Scientist: A tyrosine stands out on one helix of this site, with a pair of histidines just beyond it. The target is a C_GCAxxG_C_C family protein from Betaproteobacteria: MVDTEQIKASALDAQTRCYRKIHHDTWAFRDCLSGLLAQPGLSAETRLGVAYFGWVGALNSLRVGMAGAEETANEFLPQFRQLQKKLKVDDAMLCTSIEGDCTARTARMLQAEAALPKAPASQRPARARDVDGHQH

The starting design is a 72-residue minibinder: MKRTPEELIEAKRRILEGEPSPEEKDEIIEILREAIDYIVKRDPESEELHDRLSDYLLENFGPEALAKVFMS

The two are predicted to dock like this:
Amino acid sequence: MVDTEQIKASALDAQTRCYRKIHHDTWAFRDCLSGLLAQPGLSAETRLGVAYFGWVGALNSLRVGMAGAEETANEFLPQFRQLQKKLKVDDAMLCTSIEGDCTARTARMLQAEAALPKAPASQRPARARDVDGHQH
Amino acid sequence: MKRTPEELIEAKRRILEGEPSPEEKDEIIEILREAIDYIVKRDPESEELHDRLSDYLLENFGPEALAKVFMS
């Protein structure tokens, strides 16, 4: 039986650590979560919680039109779906575990996923997101 | 729909003591969620105000309440 409480705890912890980044710079939000995912020894449930927050946080950024939101969504969505398949949890179970009743949210997630361009984020000029970030 | 000063003081006391009713808590969270969305959409450079409102929500209502903003 998958541990949905661990998934919830992980998503809320990722939120606590990274929520401030989401309105400063969507790429900074992505980098904060990627740092959490880079830690060794994370359970699949913990990784799913982080990827879930990355995906729905990027959807929030898309809704308000923030730069970098599409790229961030494309980074976390595949990880989220892969982990869902591995753990055999569907959207409704996950969303309900973390937020309670989120039937409308689940429908929005599917619509956003279908509308999300699959084109890669290689449109950034220069090597902006390397060690230096975007060059000055 | 104006509230008396006594009603506002009591509402503030309940919120600060962590004892708002479920209905009051949901109303405050929704107001905060709407304010945060408005600030981000209209003035994305107001990062300080966004952080202050989000910090307040987390500190006084917990991470589940904050999730209604960022995971809703």

Colleague: That is the target's Tyr19, followed by His23 and His24. The structures here are computed, as is every judgment that binding rises, falls or holds. Substitutions are always in the binder, and the residues they touch are the target's.

Scientist: Take valine 40 to proline, glutamate 47 to aspartate and phenylalanine 70 to tyrosine. Val40 touches His23 and Val64, Glu47 hydrogen-bonds to His24, and Phe70 meets Tyr19, Ile22, His23 and Phe53. Does this cost any predicted binding?

Colleague: No, the predicted gain is large, and this becomes the working design. Pro40 lies against Val64 and Met66, Asp47 against His24, and Tyr70 against Tyr19 and Ile22. The binder's Ile39 now reaches His23 and Met66, and its Arg42 bonds to His23's backbone. Helix 2 may sit better, though no single substitution can claim the credit.

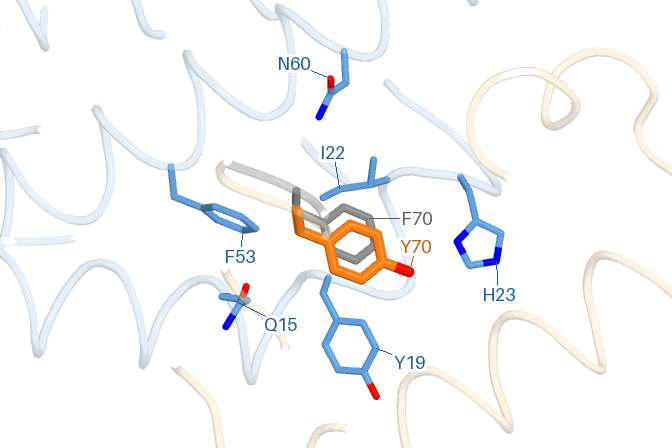
Phenylalanine 70 to tyrosine near Tyr19, Ile22 and Phe53, with the old side chain gray, the new one orange and target residues blue. Here and below, any dashes link polar atoms that lie close in one sampled model; the description keeps to bonds found in a majority of the models.

Scientist: Is the variant with isoleucine 28 to alanine and methionine 71 to phenylalanine predicted to bind better or worse? Ile28 has no lasting contact. Met71 nestles among Ala11, Leu12, Gln15, Tyr52, Phe53 and Val56, and its backbone bonds to Arg105.

Colleague: About the same by prediction, so the working design stays. Ala28 remains away from the target, while Phe71 trades Leu12 for Ile98. This largely hydrophobic pocket apparently accepts a ring.

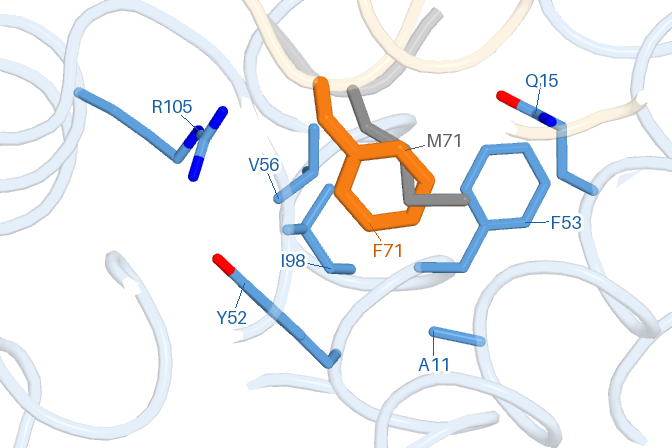
Methionine 71 to phenylalanine among Tyr52, Phe53, Val56 and Ile98.

Scientist: Any benefit from proline 40 to tryptophan with valine 69 to glutamine? Pro40 rests on Val64 and Met66, and Val69 grazes Asn60.

Colleague: None, it is a large predicted liability. Gln69 still only grazes Asn60. Trp40 adds Ile22, His23, Asn60 and Ser61, but the binder's Ile39 loses its contacts and Arg42 its bond to His23. The bulky ring may displace its neighbours.

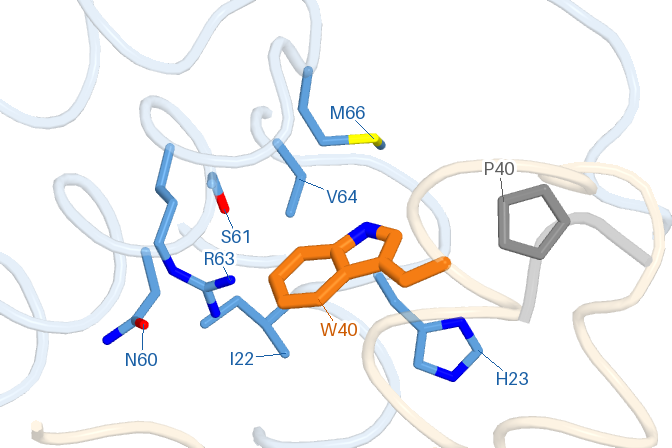
Proline 40 to tryptophan near His23, Val64 and Met66, with the old binder laid onto the new pose.

Scientist: Next, aspartate 55 to glutamine, valine 69 to alanine and methionine 71 to valine. Asp55 bonds to Tyr19 and forms a salt bridge with Arg20, Val69 skims Asn60, and Met71 fills its pocket. Is there a cost?

Colleague: Yes, predicted binding drops sharply, and no reliable arrangement emerges. Glutamine lacks the charge for a salt bridge and valine is probably too short for the pocket, so either could be responsible.

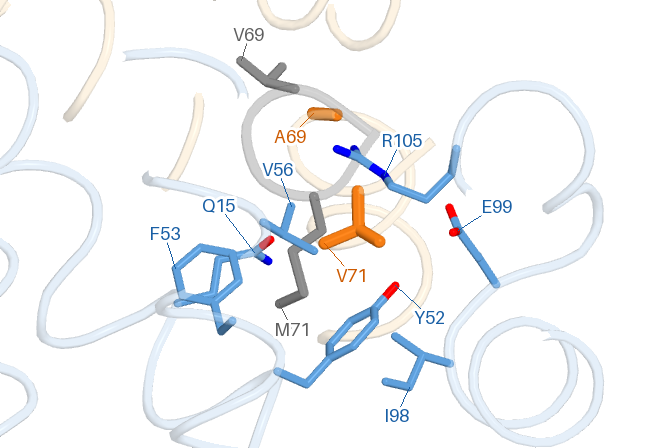
Methionine 71 to valine and valine 69 to alanine near Tyr52, Phe53 and Val56.

Scientist: Better or worse with arginine 42 to glutamine, leucine 66 to arginine and alanine 67 to valine? Arg42 bonds to the backbone of both histidines, Leu66 leans on Gln15 and Tyr19, and Ala67 makes a backbone bond to Gln15.

Colleague: Much worse in the prediction, with the placement uncertain. One possibility is that a charge and a branched side chain crowd helix 4 where it runs close to the target.

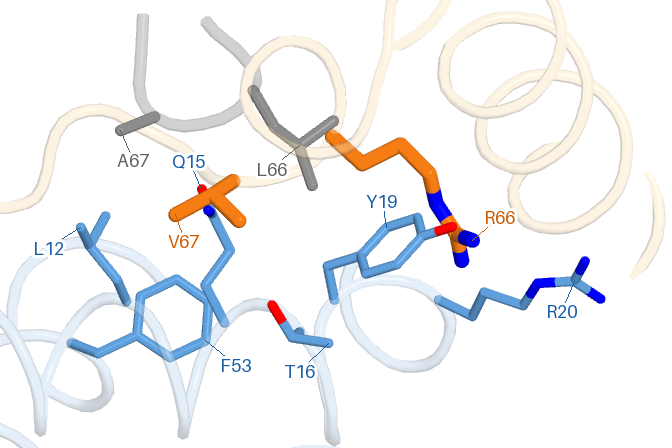
Alanine 67 to valine and leucine 66 to arginine near Gln15 and Tyr19, laid onto the earlier design's pose.

Scientist: Does aspartate 37 to tryptophan with leucine 66 to tryptophan help? Asp37 pairs with Arg63, and Leu66 sits on Gln15 and Tyr19.

Colleague: No, the computed loss is large, again without a dependable structure. The salt bridge cannot survive, and tryptophan may be too big for leucine's space.

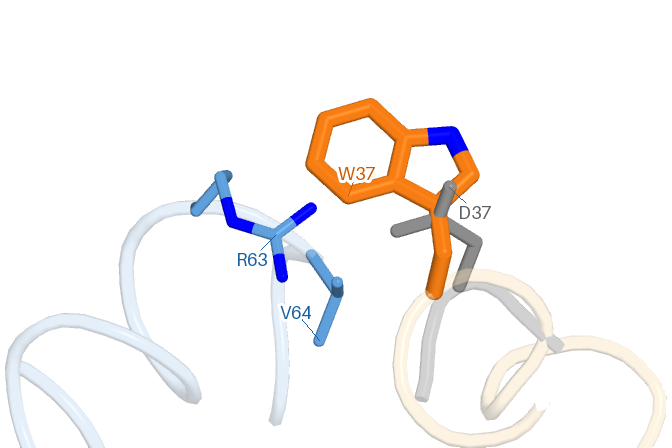
Aspartate 37 to tryptophan beside Arg63 and Val64, laid onto the earlier design's pose.

Scientist: Do we give up anything with isoleucine 39 to phenylalanine and arginine 42 to lysine? Ile39 touches His23 and Met66, while Arg42 holds the histidines' backbone and rests on His24.

Colleague: No, predicted binding improves, and this is now the working design. Phe39 keeps both partners, Lys42 retains the bond to His24, and the binder's Ile36 gains Asn60. A ring may cover His23 and Met66 more fully, although the lysine could contribute too.

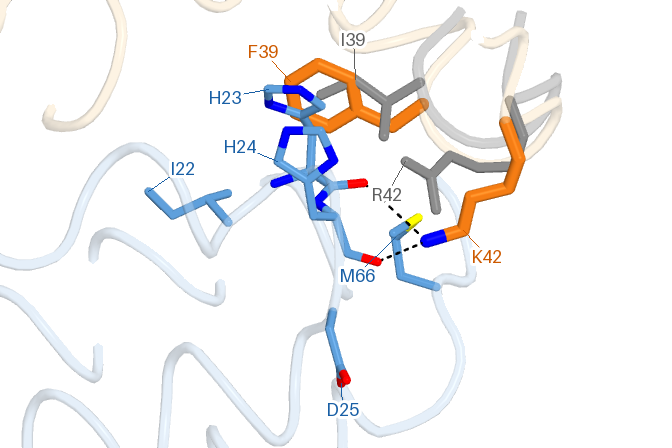
Arginine 42 to lysine and isoleucine 39 to phenylalanine near His23, His24 and Met66.

Scientist: How does aspartate 37 to glutamate compare, together with serine 54 to tyrosine and methionine 71 to phenylalanine? Asp37 pairs with Arg63, Ser54 touches Tyr19, and Met71 occupies the pocket.

Colleague: It is predicted to be far worse. Glu37 keeps the bridge, and Phe71 shifts toward Ile98 and Glu99. Tyr54 bonds to Gln15's backbone and touches Tyr19, but the binder's Asp55 and Leu66 both let go of Tyr19. Since Phe71 is tolerated in another variant, I suspect crowding by Tyr54.

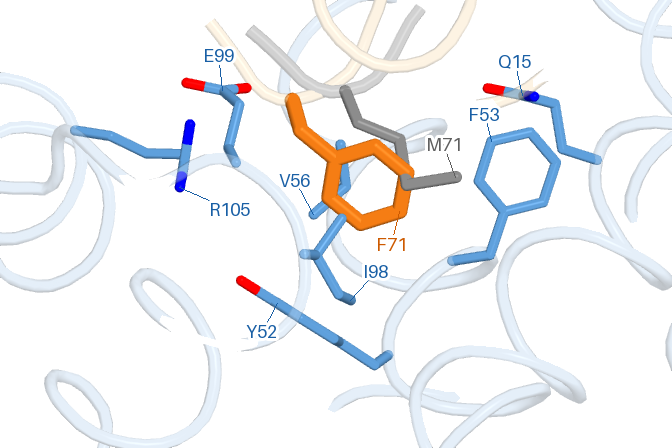
Methionine 71 to phenylalanine near Phe53, Val56, Ile98 and Glu99.

Scientist: Any gain from tyrosine 70 to tryptophan with methionine 71 to leucine? Tyr70 covers Tyr19 and Ile22, and Met71 reaches Tyr52 and Phe53 in the pocket.

Colleague: No, predicted binding falls. Trp70 leaves Tyr19, meeting Gln15, Ile22, Phe53 and Asn60, and Leu71 touches only Val56 and Glu99. Vacating much of the pocket is a plausible cause.

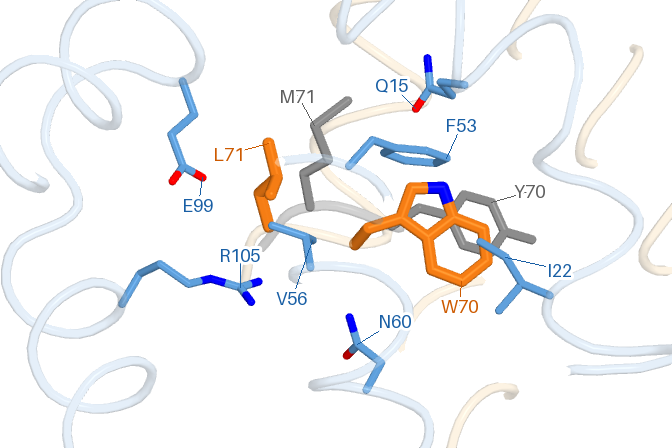
Methionine 71 to leucine and tyrosine 70 to tryptophan near Ile22, Phe53 and Val56.

Scientist: Is there a price for aspartate 47 to tyrosine, proline 63 to tryptophan and leucine 66 to serine? Asp47 touches both histidines, Pro63 meets Leu12 and Gln15, and Leu66 lies on Gln15 and Tyr19.

Colleague: Yes, a steep predicted one. Tyr47 holds only His23, Trp63 lies on Lys8 and Leu12 without the backbone bond to Gln15, and Ser66 bonds to Gln15 but leaves Tyr19. That polar bond probably cannot replace leucine's hydrophobic contact.

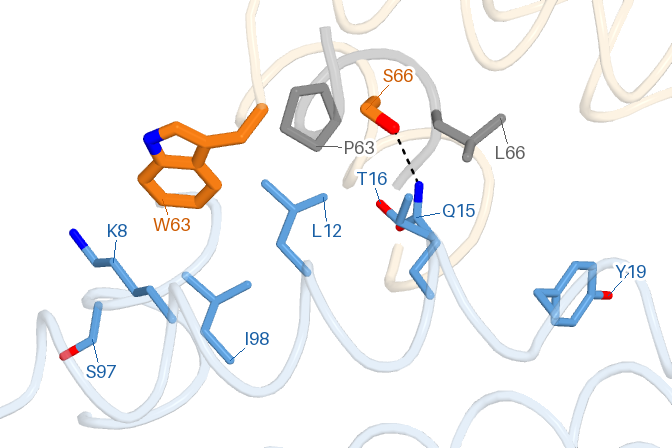
Proline 63 to tryptophan and leucine 66 to serine near Leu12, Gln15 and Tyr19.

Scientist: Would aspartate 47 to arginine, histidine 50 to phenylalanine and lysine 68 to alanine do better or worse? Asp47 meets both histidines, His50 rests on His23, and Lys68 brushes Glu99.

Colleague: Worse, as modelled. Arg47 keeps only His24, Phe50 hardly reaches His23, and Ala68 has no stable partner. The binder's Lys42 and Asp51 each lose a hydrogen bond, suggesting a weakened polar network around the histidines.

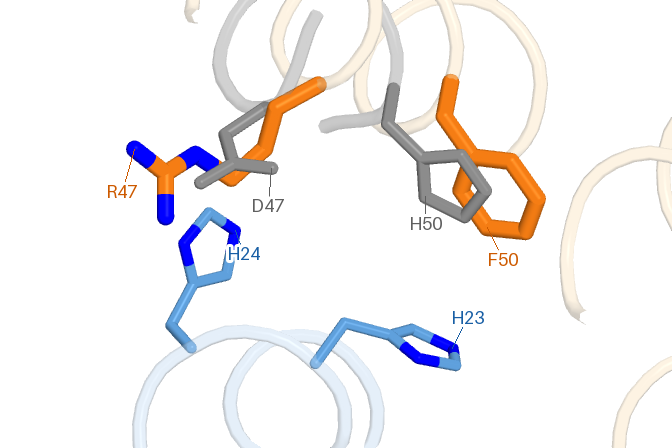
Aspartate 47 to arginine and histidine 50 to phenylalanine beside His23 and His24.

Scientist: Any benefit from leucine 66 to tyrosine with tyrosine 70 to leucine? Both touch Tyr19, with Leu66 also on Gln15 and Tyr70 on Ile22.

Colleague: None. Predicted binding is far weaker, and the complex cannot be placed with confidence. The swap preserves composition, so the location of each shape seems to matter.

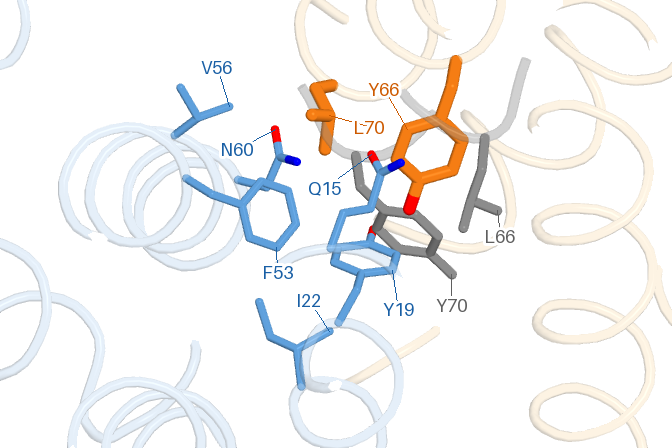
Tyrosine 70 to leucine and leucine 66 to tyrosine near Gln15, Tyr19 and Ile22.

Scientist: Do phenylalanine 39 to leucine, proline 40 to leucine and aspartate 51 to proline cost anything? Phe39 and Pro40 cover His23, Val64 and Met66 between them. Asp51 touches Arg20 and bonds to both histidines.

Colleague: Yes, a great deal of predicted binding. Leu39 disengages, Leu40 makes only glancing contacts, and Pro51 just rests on His23. Proline cannot supply aspartate's hydrogen bonds and may also distort helix 3.

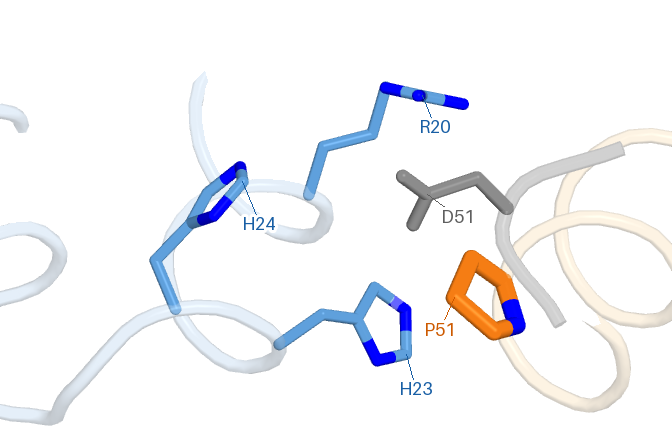
Aspartate 51 to proline near Arg20, His23 and His24.

Scientist: Better or worse with phenylalanine 39 to glutamate, aspartate 47 to serine and serine 72 to arginine? Phe39 lies on His23 and Met66, Asp47 meets the histidines, and Ser72 makes a backbone bond to Arg108.

Colleague: The prediction is worse. Glu39 loses Met66, Ser47 scarcely reaches the histidines, and Arg72 bonds to Arg105 through the backbone but sits near Arg63. Charge repulsion probably adds to the lost packing.

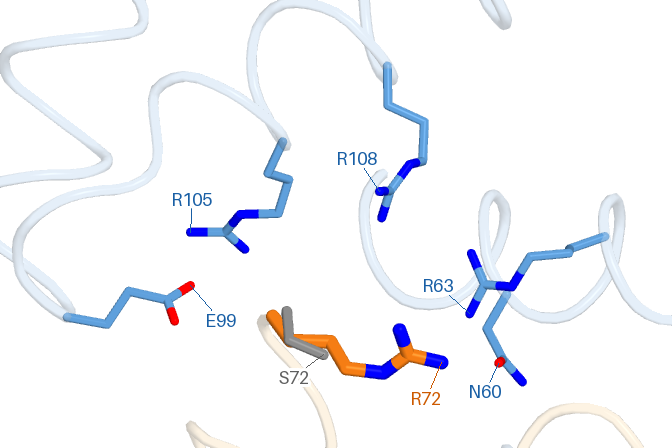
Serine 72 to arginine near Arg63, Arg105 and Arg108.

Scientist: Anything to gain from aspartate 37 to tryptophan with phenylalanine 39 to glutamate? Asp37 pairs with Arg63, and Phe39 spans His23 and Met66.

Colleague: No, it is a predicted liability. Trp37 lies against Arg63 with no salt bridge, and Glu39 merely brushes Val64. Both glutamate variants lose Met66, suggesting that a charge suits this patch poorly.

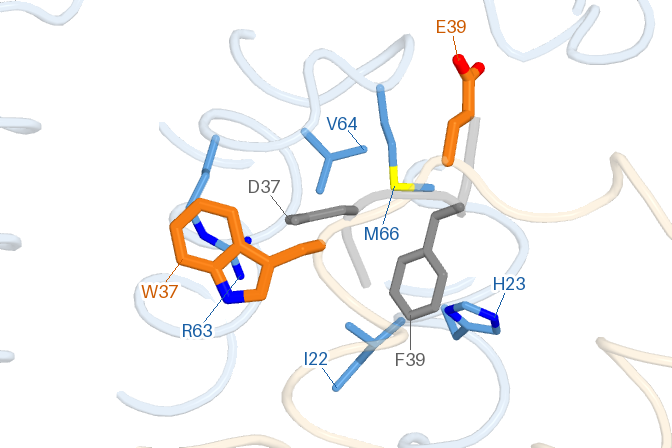
Phenylalanine 39 to glutamate and aspartate 37 to tryptophan near His23, Arg63 and Met66.

Scientist: Do isoleucine 36 to aspartate, phenylalanine 39 to methionine and aspartate 51 to glutamate cost any predicted binding? Ile36 touches Asn60, Phe39 covers His23 and Met66, and Asp51 meets Arg20 and both histidines.

Colleague: No, predicted binding holds, and the working design stays. Asp36 hydrogen-bonds to Asn60, Met39 keeps both partners and adds Ile22, and Glu51 trades the histidine bonds for a salt bridge with Arg20. Gains and losses seem to balance.

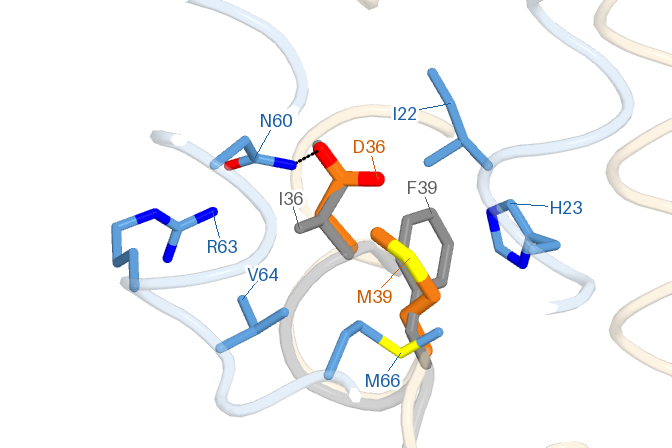
Phenylalanine 39 to methionine and isoleucine 36 to aspartate near Ile22, His23, Asn60 and Met66.

Scientist: Which design comes out best overall?

Colleague: The one carrying Phe39, Pro40, Lys42, Asp47 and Tyr70, predicted to bind far better than the start, with a confidently modelled interface: MKRTPEELIEAKRRILEGEPSPEEKDEIIEILREAIDYFPKKDPESDELHDRLSDYLLENFGPEALAKVYMS

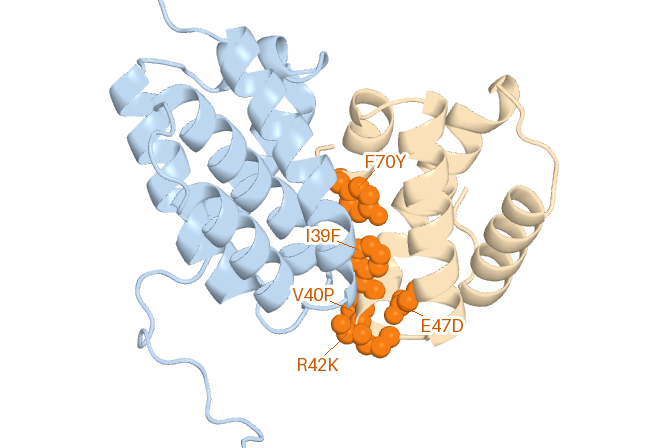
The final complex, with the target pale blue, the binder pale orange and side chains that differ from the start as orange spheres.

Scientist: So what does this target want from a binder?

Colleague: Substitutions always come in groups, so individual preferences are inferred. Around the target's Tyr19, the predictions favor a small binder residue at 54, leucine at 66 and an aromatic at 70. They favor methionine, or possibly phenylalanine, at 71 for the pocket by Tyr52 and Phe53. The patch of His23, Val64 and Met66 suits phenylalanine or methionine at 39 and a compact proline at 40. Binder acids at 37, 51 and 55 complement Arg63, Arg20 and the histidines, with Lys42, Asp47 and His50 also meeting that histidine pair. The predictions disfavor replacing the binder's Leu66, adding bulk at 40 or 54, using valine or leucine at 71, or placing glutamate at 39, proline at 51 or arginine at 72.